Nanobody against a glyoxalase-family protein: what each replacement does

The target is a glyoxalase/fosfomycin resistance/dioxygenase domain-containing protein from the Terrabacteria group, and the sequence used may be one domain of it.

Target sequence: MATLNPYLTFPGTAREAMEFYRSALGGELSVSTFAEMGDPGNEGVMHSRLDTPTGLSLMASDMAPGTEGTPAVGDAITLSISGGPDDDLRGCFERLAEGGQVTMPLERQMWGDDFGMLVDRYGMPWMVNIAGEQS

The binder is a nanobody, a single antibody domain that normally reaches its target through three loops, CDR1, CDR2 and CDR3. Here is the starting design, numbered sequentially along the chain like the target.

Starting binder sequence: QVQLQESGGGLVQAGGSLRLSCAASGRTSSIFAMGWFRQAPGKEREFVAAISLFNGRTNYADSVKGRFTISRDNAKNTVYLQMNSLKPEDTAVYYCAAEVLEDIYRLEEYWGQGTQVTVSS

A model of the two together, with the target as the first chain:
């Protein structure tokens, strides 16, 4: 079974970012550093993975050693979470938005779901759709 | 950026059926939902039905539940409104609407020109 997961790149801040995402989304976080993989003294994140209670997987690393600058986030890709009313996605939306910007409030749309958009404190764009009750 | 073209309106006797179509063209990959609203003379425009192109979920006004069905052509940006058991109270201009994601910051509404549905007694 093949899977597709977001893989995020940070400029030395991946540990802090993934701990933030764990606080926002919940779940189990694992982190491996360059130091642990044979680059002594380099505490940058070589690889990390967050597995959330709702079945999401988010991965991240820091830029390779010696790389300067900040990765460009852009606007061509948005991270989308969809789920039901029992998945606490409104709470996730609110927590992801802390330190960031809500760009479209999470509100009921004409198709019957709650939908909202935000850019988080790291500049990552998100959208959240919460299935409404069918009538 | 998005154009909506309705078709299928007309005159029908009470108890009859009509099927409205709305074809979207232009930058259609960003359409999140399509739906139908209607406006009778002297009344405010009211919601009839919508379908999410995001997840396929549908929503209906209470006044049409059980009589109207919204559906989509999966290969096209076209939605249909099947209207059964029509009543004189369904007489209105029916407008197609689309919610379109213009960028990561907003949804915009686009509207068709409307098609007249007249239900005679």
């Amino acid at each position: 079974m093949a899977t597709l997961n977001p893989y995020l790149t940070f400029p030395g801040t991946a540990r802090e970012a993934m701990e933030f995402y764990r606080s926002a989304l919940g779940g189990e976080l694992s982190v491996s550093t360059f130091a642990e993989m044979g680059d002594p003294g380099n505490e940058g994140v070589m690889h990390s993975r967050l597995d959330t209670p709702t079945g999401l997987s988010l991965m991240a690393s820091d830029m390779a050693p010696g790389t300067e600058g900040t990765p460009a986030v852009g606007d061509a890709i948005t991270l989308s979470i969809s789920g039901g009313p029992d998945d606490d996605l409104r709470g996730c939306f609110e927590r992801l938005a802390e330190g960031g910007q809500v760009t479209m409030p999470l509100e009921r749309q004409m198709w019957g779901d709650d939908f909202g958009m935000l850019v988080d404190r790291y500049g990552m764009p998100w959208m959240v759709n919460i299935a409404g009750e069918q009538s | 950026q998005v154009q909506l073209q309705e078709s299928g309106g007309g005159l029908v006797q009470a108890g009859g059926s009509l099927r409205l179509s709305c074809a979207a063209s232009g930058r259609t990959s960003s359409i999140f939902a399509m739906g139908w609203f209607r406006q009778a003379p002297g009344k405010e425009r009211e919601f009839v039905a919508a379908i999410s192109l995001f997840n396929g979920r549908t929503n209906y006004a209470d006044s049409v539940k059980g009589r109207f069905t919204i559906s989509r052509d999966n290969a096209k940006n076209t939605v249909y409104l099947q209207m059964n058991s029509l009543k004189p109270e369904d007489t209105a201009v029916y407008y197609c609407a689309a919610e379109v994601l213009e960028d990561i910051y907003r949804l915009e509404e686009y509207w068709g020109q409307g098609t007249q549905v007249t239900v005679s007694s």

The starting design has an aromatic residue, Phe32, in CDR1, an arginine, Arg57, in CDR2, and a long CDR3 that mixes acidic and greasy side chains. The model cannot place it on the target with confidence, so its contacts can't be listed. Everything here, structures and outcomes alike, is computed by a prediction model rather than measured, and real binding may differ. Each variant is compared with the baseline, meaning the best design so far.

1. The first variant puts histidine in place of Arg57 in CDR2. With no reliable pose for the start, what Arg57 touches is unknown. The replacement is expected to help binding by a large margin, and this variant becomes the baseline. The binder now has a confident placement, in which His57 hydrogen-bonds to the target's Asp113 and also lies against Ala131 and Gln134. A likely reason is that histidine is polar enough to pair with an acid, yet smaller than arginine.

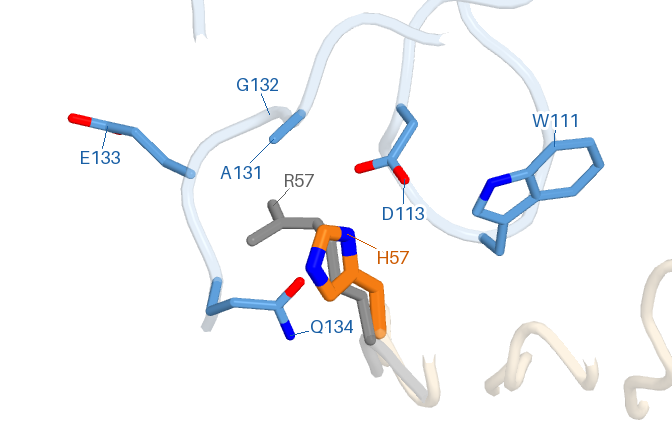
Close-up of histidine (orange) in place of the binder's Arg57 (gray), with target residues including Trp111, Asp113, Ala131 and Gln134 in blue. Only one of the repeated predictions is pictured each time, with dashes for its possible hydrogen bonds; some don't hold up in repeat predictions, and the text doesn't count them.

2. Next come threonine in place of Ser52 in CDR2 and isoleucine in place of Asp103 in CDR3. In the baseline, Ser52 sits against the target's Trp111, while Asp103 only grazes Met117. Together the replacements are predicted to impair binding severely, so the baseline stays. The model no longer finds a trustworthy placement, which leaves no new contacts to read. Threonine is bulkier than serine and isoleucine lacks aspartate's charge, but this pair can't show which change matters.

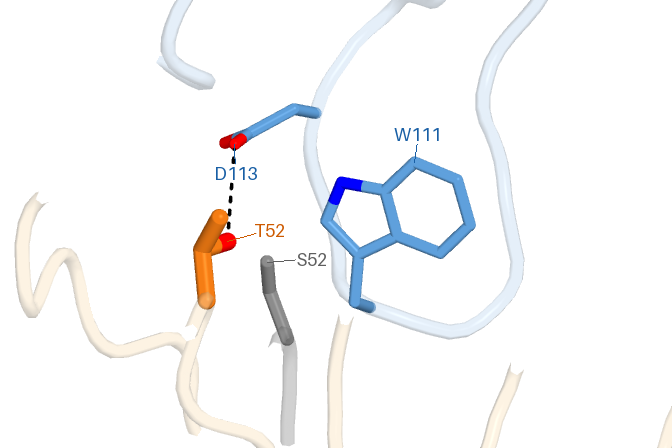
Close-up of threonine in place of the binder's Ser52, with target residues Trp111 and Asp113.

3. This variant has proline in place of Ile104 in CDR3. Ile104 rests on the target's Asp75 and Pro125. The predicted effect on binding is close to nil, and the baseline is kept. Pro104 still meets Asp75 but gives up Pro125. Proline is also nonpolar, which may be why the swap costs so little.

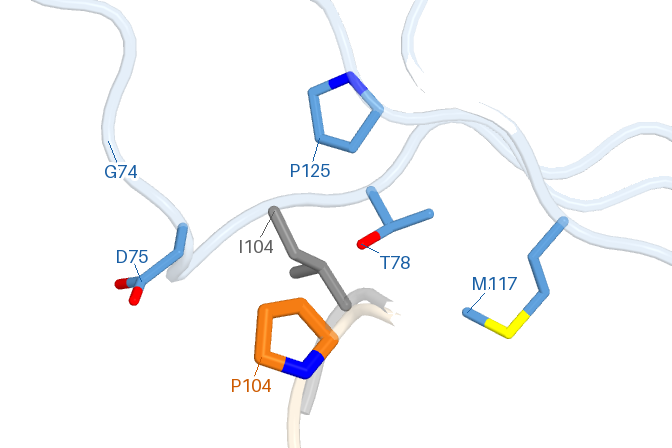
Close-up of proline in place of the binder's Ile104, with target residues including Asp75, Thr78, Met117 and Pro125.

4. Here asparagine stands in place of Ala97, near the start of CDR3. Ala97 makes only a slight contact with the target's Met110. No real change in binding is predicted, and the baseline carries on. Asn97 has the same slight contact as before. The position probably sits too far at the margin for added polarity to count.

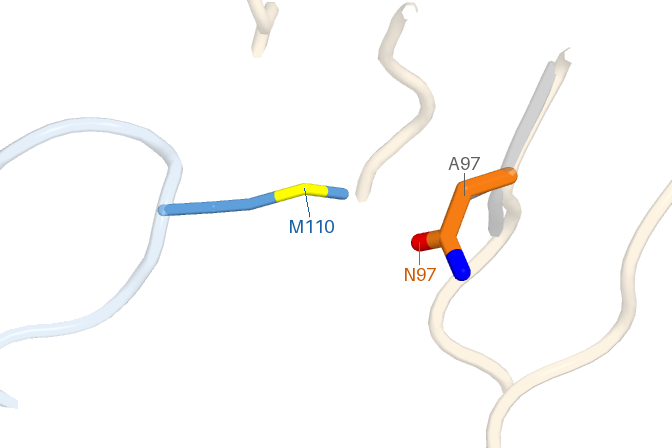
Close-up of asparagine in place of the binder's Ala97, with target residue Met110.

5. Arginine now takes the place of Ser52, with nothing else altered. As before, Ser52 lies against the target's Trp111. This replacement is expected to hurt binding badly, and the baseline is unchanged. The confident placement is lost, so Arg52 can't be assigned any contacts. The likely problem is size: arginine is long and charged where a small side chain had sat against a tryptophan.

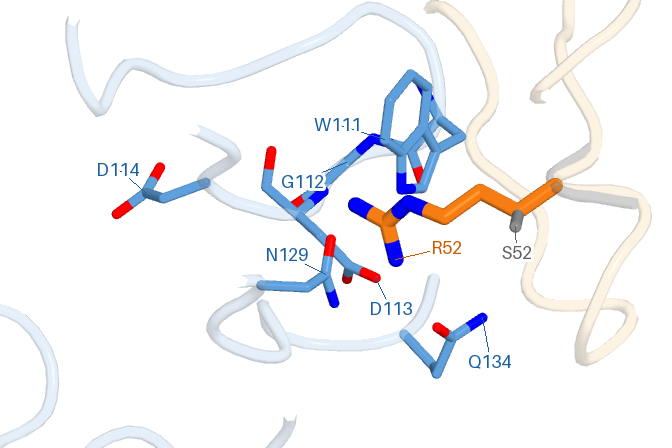
Close-up of arginine in place of the binder's Ser52, laid onto the earlier design's pose, with target residues including Trp111, Asp113 and Gln134.

6. Two replacements come together: proline in place of Gly35 in CDR1, and phenylalanine in place of Leu107 in CDR3. Gly35 just reaches the target's Met110, whereas Leu107 lies across Met104, Trp111 and Phe115. The pair is predicted to impair binding, and the baseline stays. Both new side chains make good contact, Pro35 with Met110 and Phe107 with Leu107's old partners plus Gln109. Elsewhere, though, the binder's Phe54 loses Trp111 and its Tyr105 loses Val119. Those losses may outweigh the local gains, but the two replacements can't be separated here.

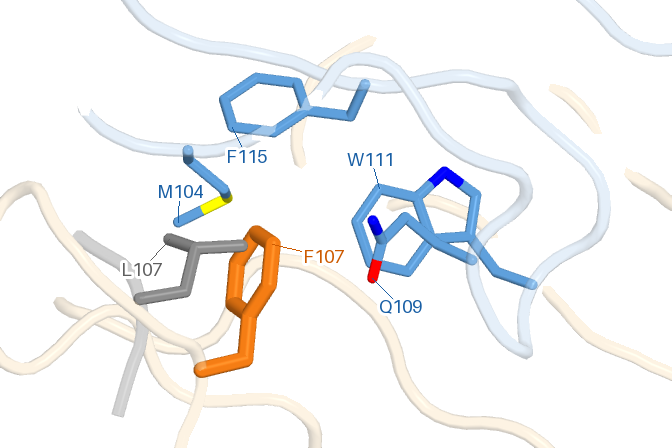
Close-up of phenylalanine in place of the binder's Leu107, with target residues Met104, Gln109, Trp111 and Phe115.

7. In CDR1, isoleucine goes in place of Phe32. Phe32 sits against the target's Phe115 and Met127. Binding is predicted to suffer heavily, and this variant is not carried forward. No dependable pose remains. Isoleucine is greasy too, so the likely loss is the broad, flat aromatic ring that suited Phe115 and Met127.

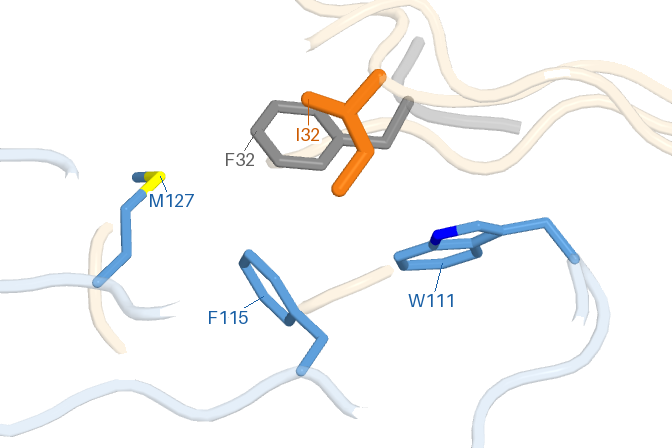
Close-up of isoleucine in place of the binder's Phe32, with target residues Trp111, Phe115 and Met127.

8. Threonine replaces Ala50 at the start of CDR2. Ala50 rests on the target's Met110. The replacement is expected to hurt binding by a wide margin, and the baseline holds. Again the model gives no reliable placement. Threonine adds both bulk and a polar hydroxyl, and either could be unwelcome beside a methionine.

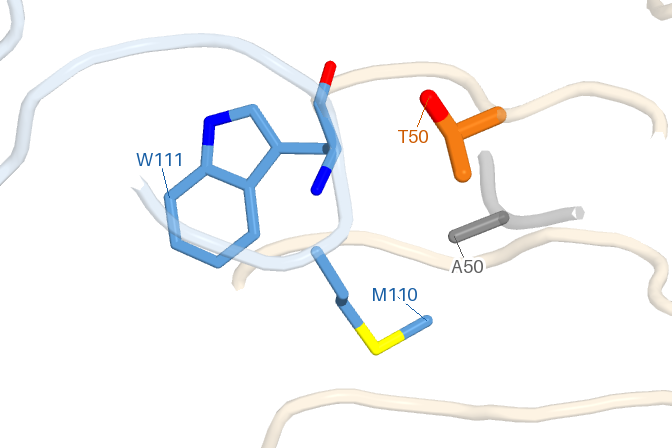
Close-up of threonine in place of the binder's Ala50, with target residues Met110 and Trp111.

9. This variant pairs tryptophan in place of Ala50 with leucine in place of Phe54, both in CDR2. Ala50 lies against the target's Met110, and Phe54 against Trp111 and Asn129. Together they are predicted to impair binding drastically, so the baseline remains. The confident pose disappears. One replacement adds great bulk and the other removes an aromatic ring; either could be responsible.

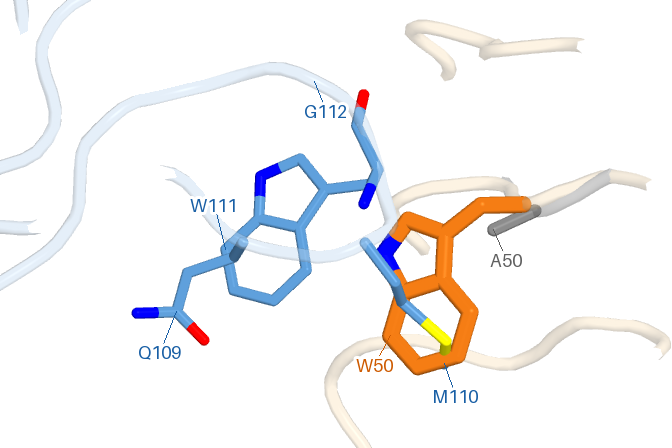
Close-up of tryptophan in place of the binder's Ala50, laid onto the earlier design's pose, with target residues Gln109, Met110, Trp111 and Gly112.

10. Two acidic residues of CDR3 change: aspartate in place of Glu99, and arginine in place of Glu109. Glu99 has slight contact with the target's Met110 and Trp111, and Glu109 has no lasting contact. The pair is predicted to improve binding plainly, and this variant is the new baseline. Asp99 now sits firmly on Met110 and Arg109 grazes it, though the binder's His57 lets go of Gln134. The shorter acid may fit better, or the added positive charge may help; the pair leaves that open.

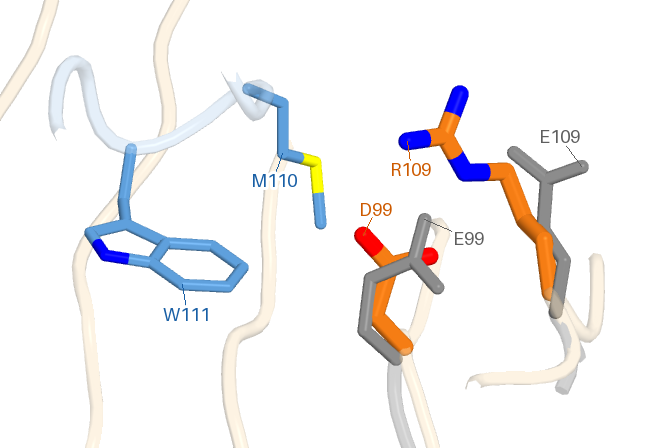
Close-up of aspartate in place of the binder's Glu99 and arginine in place of its Glu109, with target residues Met110 and Trp111.

11. Tyrosine is placed where the baseline has Arg109. That arginine only brushes the target's Met110. The change is predicted to impair binding, and the baseline keeps Arg109. Tyr109 makes the same light contact, but the binder's Asp99 loses its hold on Met110. Trading a flexible, charged side chain for a rigid aromatic one may disturb its neighbor.

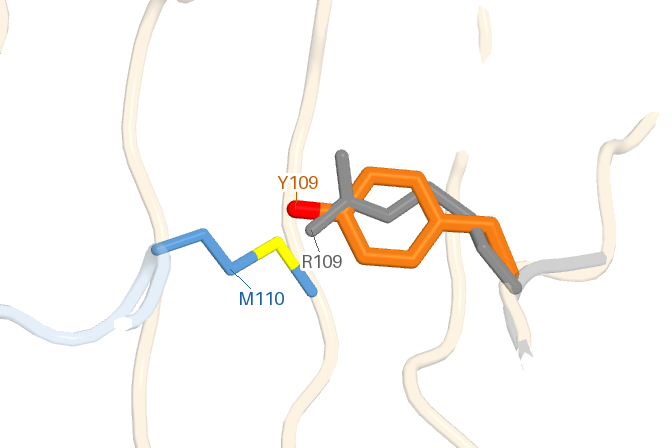
Close-up of tyrosine in place of the binder's Arg109, with target residue Met110.

12. Leucine in place of Ile104 is combined with phenylalanine in place of Leu107. Ile104 sits on the target's Asp75 and Pro125, and its backbone hydrogen-bonds to Thr103; Leu107 covers Met104, Trp111 and Phe115. The predicted outcome is roughly level, and the baseline does not move. Leu104 has only light contacts, with Asp75, Thr78, Thr103 and Met117, while Phe107 keeps the old partners and adds Gln109. Weaker contact at one position may be offset by broader contact at the other.

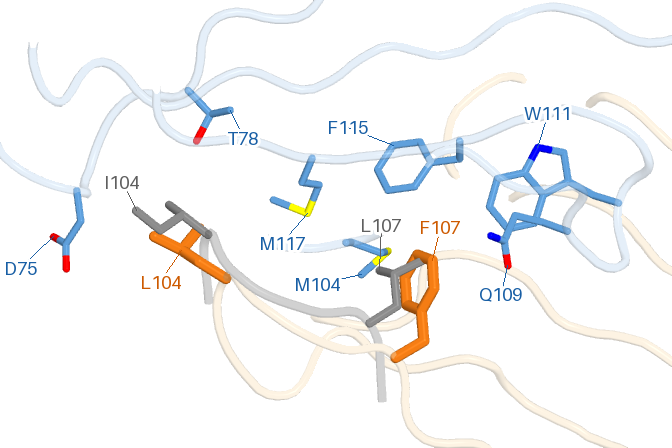
Close-up of leucine in place of the binder's Ile104 and phenylalanine in place of its Leu107, with target residues including Asp75, Met104, Trp111 and Phe115.

13. Glycine in place of Asn55 in CDR2 comes with asparagine in place of Arg106 in CDR3. Asn55 hydrogen-bonds to the target's Asp113, and Arg106 grazes Met117. This variant is expected to hurt binding, and the baseline stands. Gly55 makes no lasting contact, while Asn106 grazes Met117 much as arginine did. Glycine has no side chain to offer Asp113, a plausible cause, though a contribution from position 106 can't be excluded.

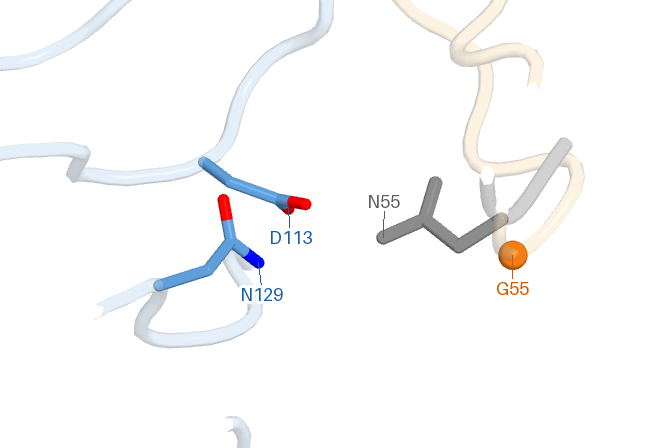
Close-up of glycine in place of the binder's Asn55, with target residues Asp113 and Asn129.

14. Lysine in place of Asn55 is joined by leucine in place of Arg109. Asn55 holds its hydrogen bond to the target's Asp113, and Arg109 touches Met110 lightly. Binding is predicted to be much impaired, and the baseline is retained. Lys55 misses Asp113 and only skims Ser82, while Leu109 finds no steady partner. Opposite charge alone evidently doesn't secure the contact with Asp113, perhaps because lysine is longer. The two effects remain entangled.

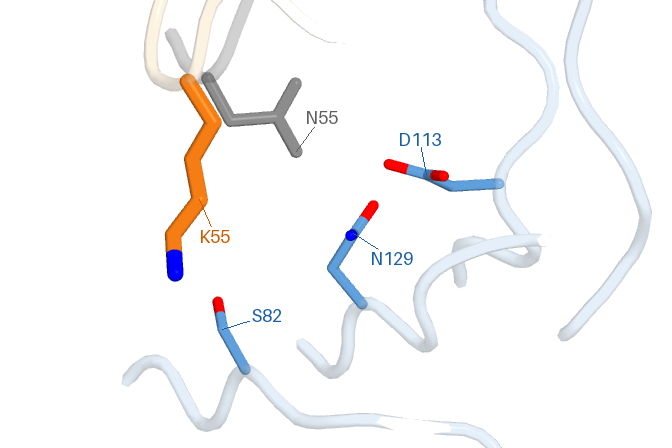
Close-up of lysine in place of the binder's Asn55, with target residues Ser82, Asp113 and Asn129.

15. Aspartate in place of Ser52 is tried with tyrosine in place of Asp99. Ser52 lies against the target's Trp111 and Asp99 against Met110. The combination is predicted to impair binding very strongly, leaving the baseline as it is. No confident placement survives. A new negative charge near the target's Asp113 could be repelled, and tyrosine is far larger than aspartate, but the pair doesn't separate these causes.

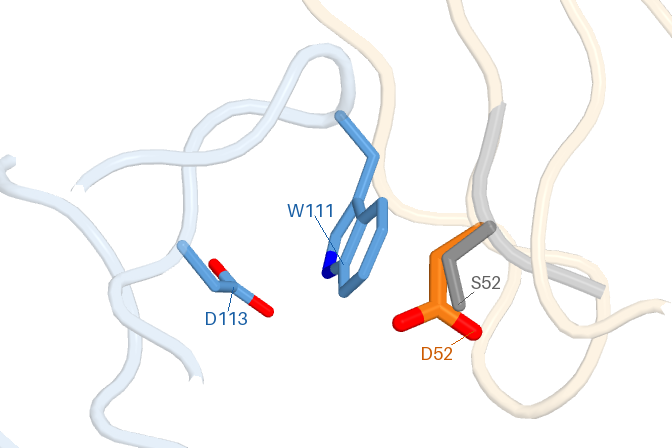
Close-up of aspartate in place of the binder's Ser52, laid onto the earlier design's pose, with target residues Trp111 and Asp113.

16. Phenylalanine in place of Ser29 in CDR1 accompanies glycine in place of Leu101 in CDR3. Ser29 has no steady contact, while Leu101 rests on the target's Met117. The pair is predicted to improve binding clearly, and it becomes the baseline. Oddly, neither new residue keeps a steady contact. Instead, the binder's His57 regains Gln134 and the backbone of its Tyr105 hydrogen-bonds to Thr103. The direct contacts don't explain the gain; glycine's flexibility may let CDR3 settle differently.

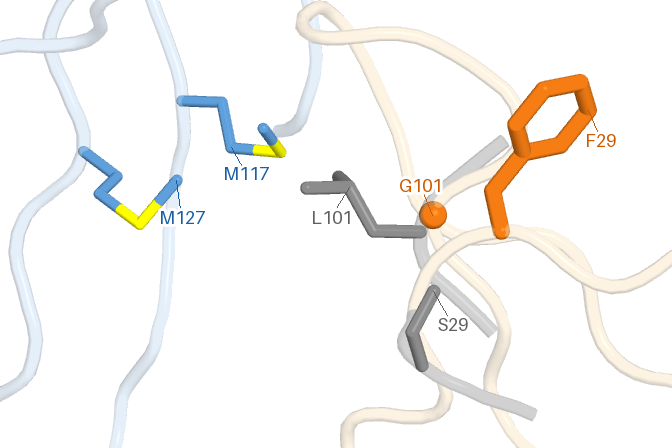
Close-up of phenylalanine in place of the binder's Ser29 and glycine in place of its Leu101, with target residues Met117 and Met127.

17. Methionine takes the place of Gly35 in CDR1. Gly35 has only a faint contact with the target's Met110. The replacement is expected to hurt binding greatly, and the baseline is kept. Met35 does press on Met110, but the binder's Asp99 loses that same residue, Asn59 loses Gly112, and the Tyr105 backbone bond to Thr103 goes. The larger side chain probably crowds out better contacts around it.

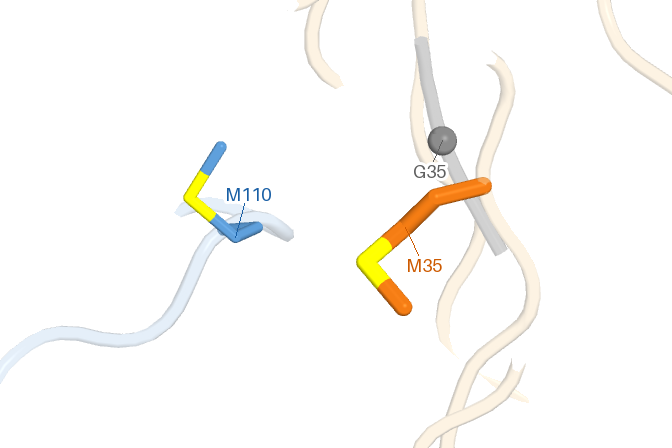
Close-up of methionine in place of the binder's Gly35, with target residue Met110.

18. Phenylalanine in place of Ala98 comes with tryptophan in place of Leu107, both in CDR3. Ala98 barely meets the target's Met110, and Leu107 covers Met104, Trp111 and Phe115. Together they are predicted to impair binding sharply, so the baseline is unchanged. Phe98 has no steady contact and Trp107 loses Trp111, while the binder's Phe32 lets go of Phe115 and Asp99 of Met110. Too much bulk is the likely fault, though which replacement brings it is unclear.

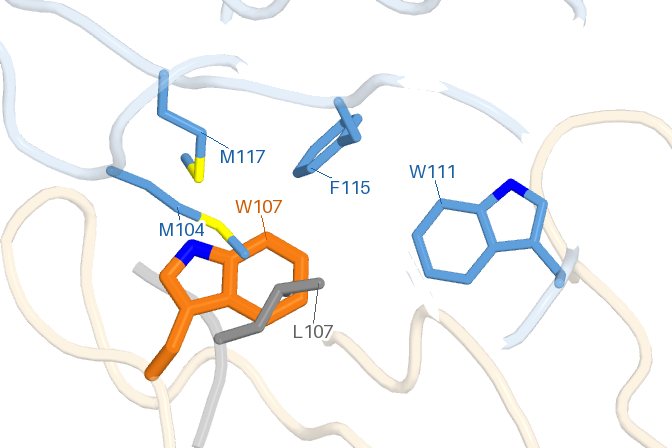
Close-up of tryptophan in place of the binder's Leu107, with target residues Met104, Trp111, Phe115 and Met117.

The overall best is the design from variant 16. It carries Phe29, His57, Asp99, Gly101 and Arg109, and is predicted to bind far better than the start, with moderate confidence in its interface.

Final binder sequence: QVQLQESGGGLVQAGGSLRLSCAASGRTFSIFAMGWFRQAPGKEREFVAAISLFNGHTNYADSVKGRFTISRDNAKNTVYLQMNSLKPEDTAVYYCAADVGEDIYRLERYWGQGTQVTVSS

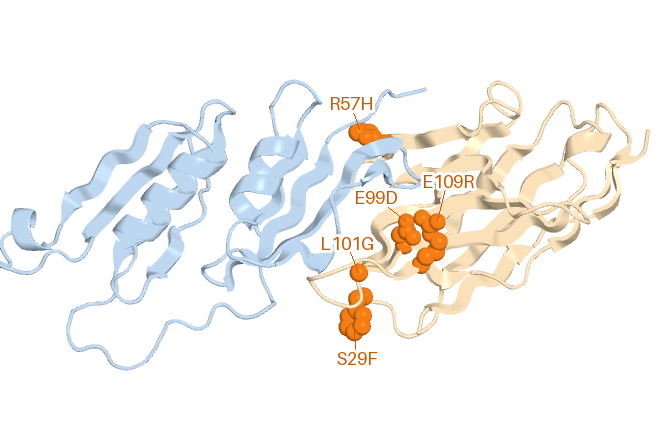
The whole final complex, with the target in pale blue, the binder in pale orange, and the side chains that differ from the start as orange spheres.

What this target wants, as far as the predictions go, is a binder with aromatic and greasy side chains at a few places, small ones between them, and polar groups facing Asp113. In CDR1, they favor Phe32 against the target's Phe115 and Met127, since isoleucine fails there, and glycine at 35, since methionine fails despite touching Met110.

In CDR2, they favor alanine at 50 and serine at 52, beside Met110 and Trp111. Threonine at 50 and arginine at 52 each fail alone; the other replacements at these positions also do badly, but always with a partner change. His57 is the clearest gain, bonding to Asp113. Asn55 bonds to the same aspartate and looks worth keeping, although glycine and lysine were tested there only alongside other changes. Asn59, never varied, hydrogen-bonds to the backbone of Met110.

In CDR3, the predictions favor Asp99 with Arg109 as a pair, and arginine over tyrosine at 109. Leucine at 107 spans Met104, Trp111 and Phe115; phenylalanine seems tolerable there, while tryptophan appears only in a poor pair. Positions 97 and 104 are forgiving. Gly101 helps together with Phe29, for reasons the contacts leave open. Above all, the predictions warn against adding bulk where the binder lies close to Met110 and Trp111: a new contact there can cost several others.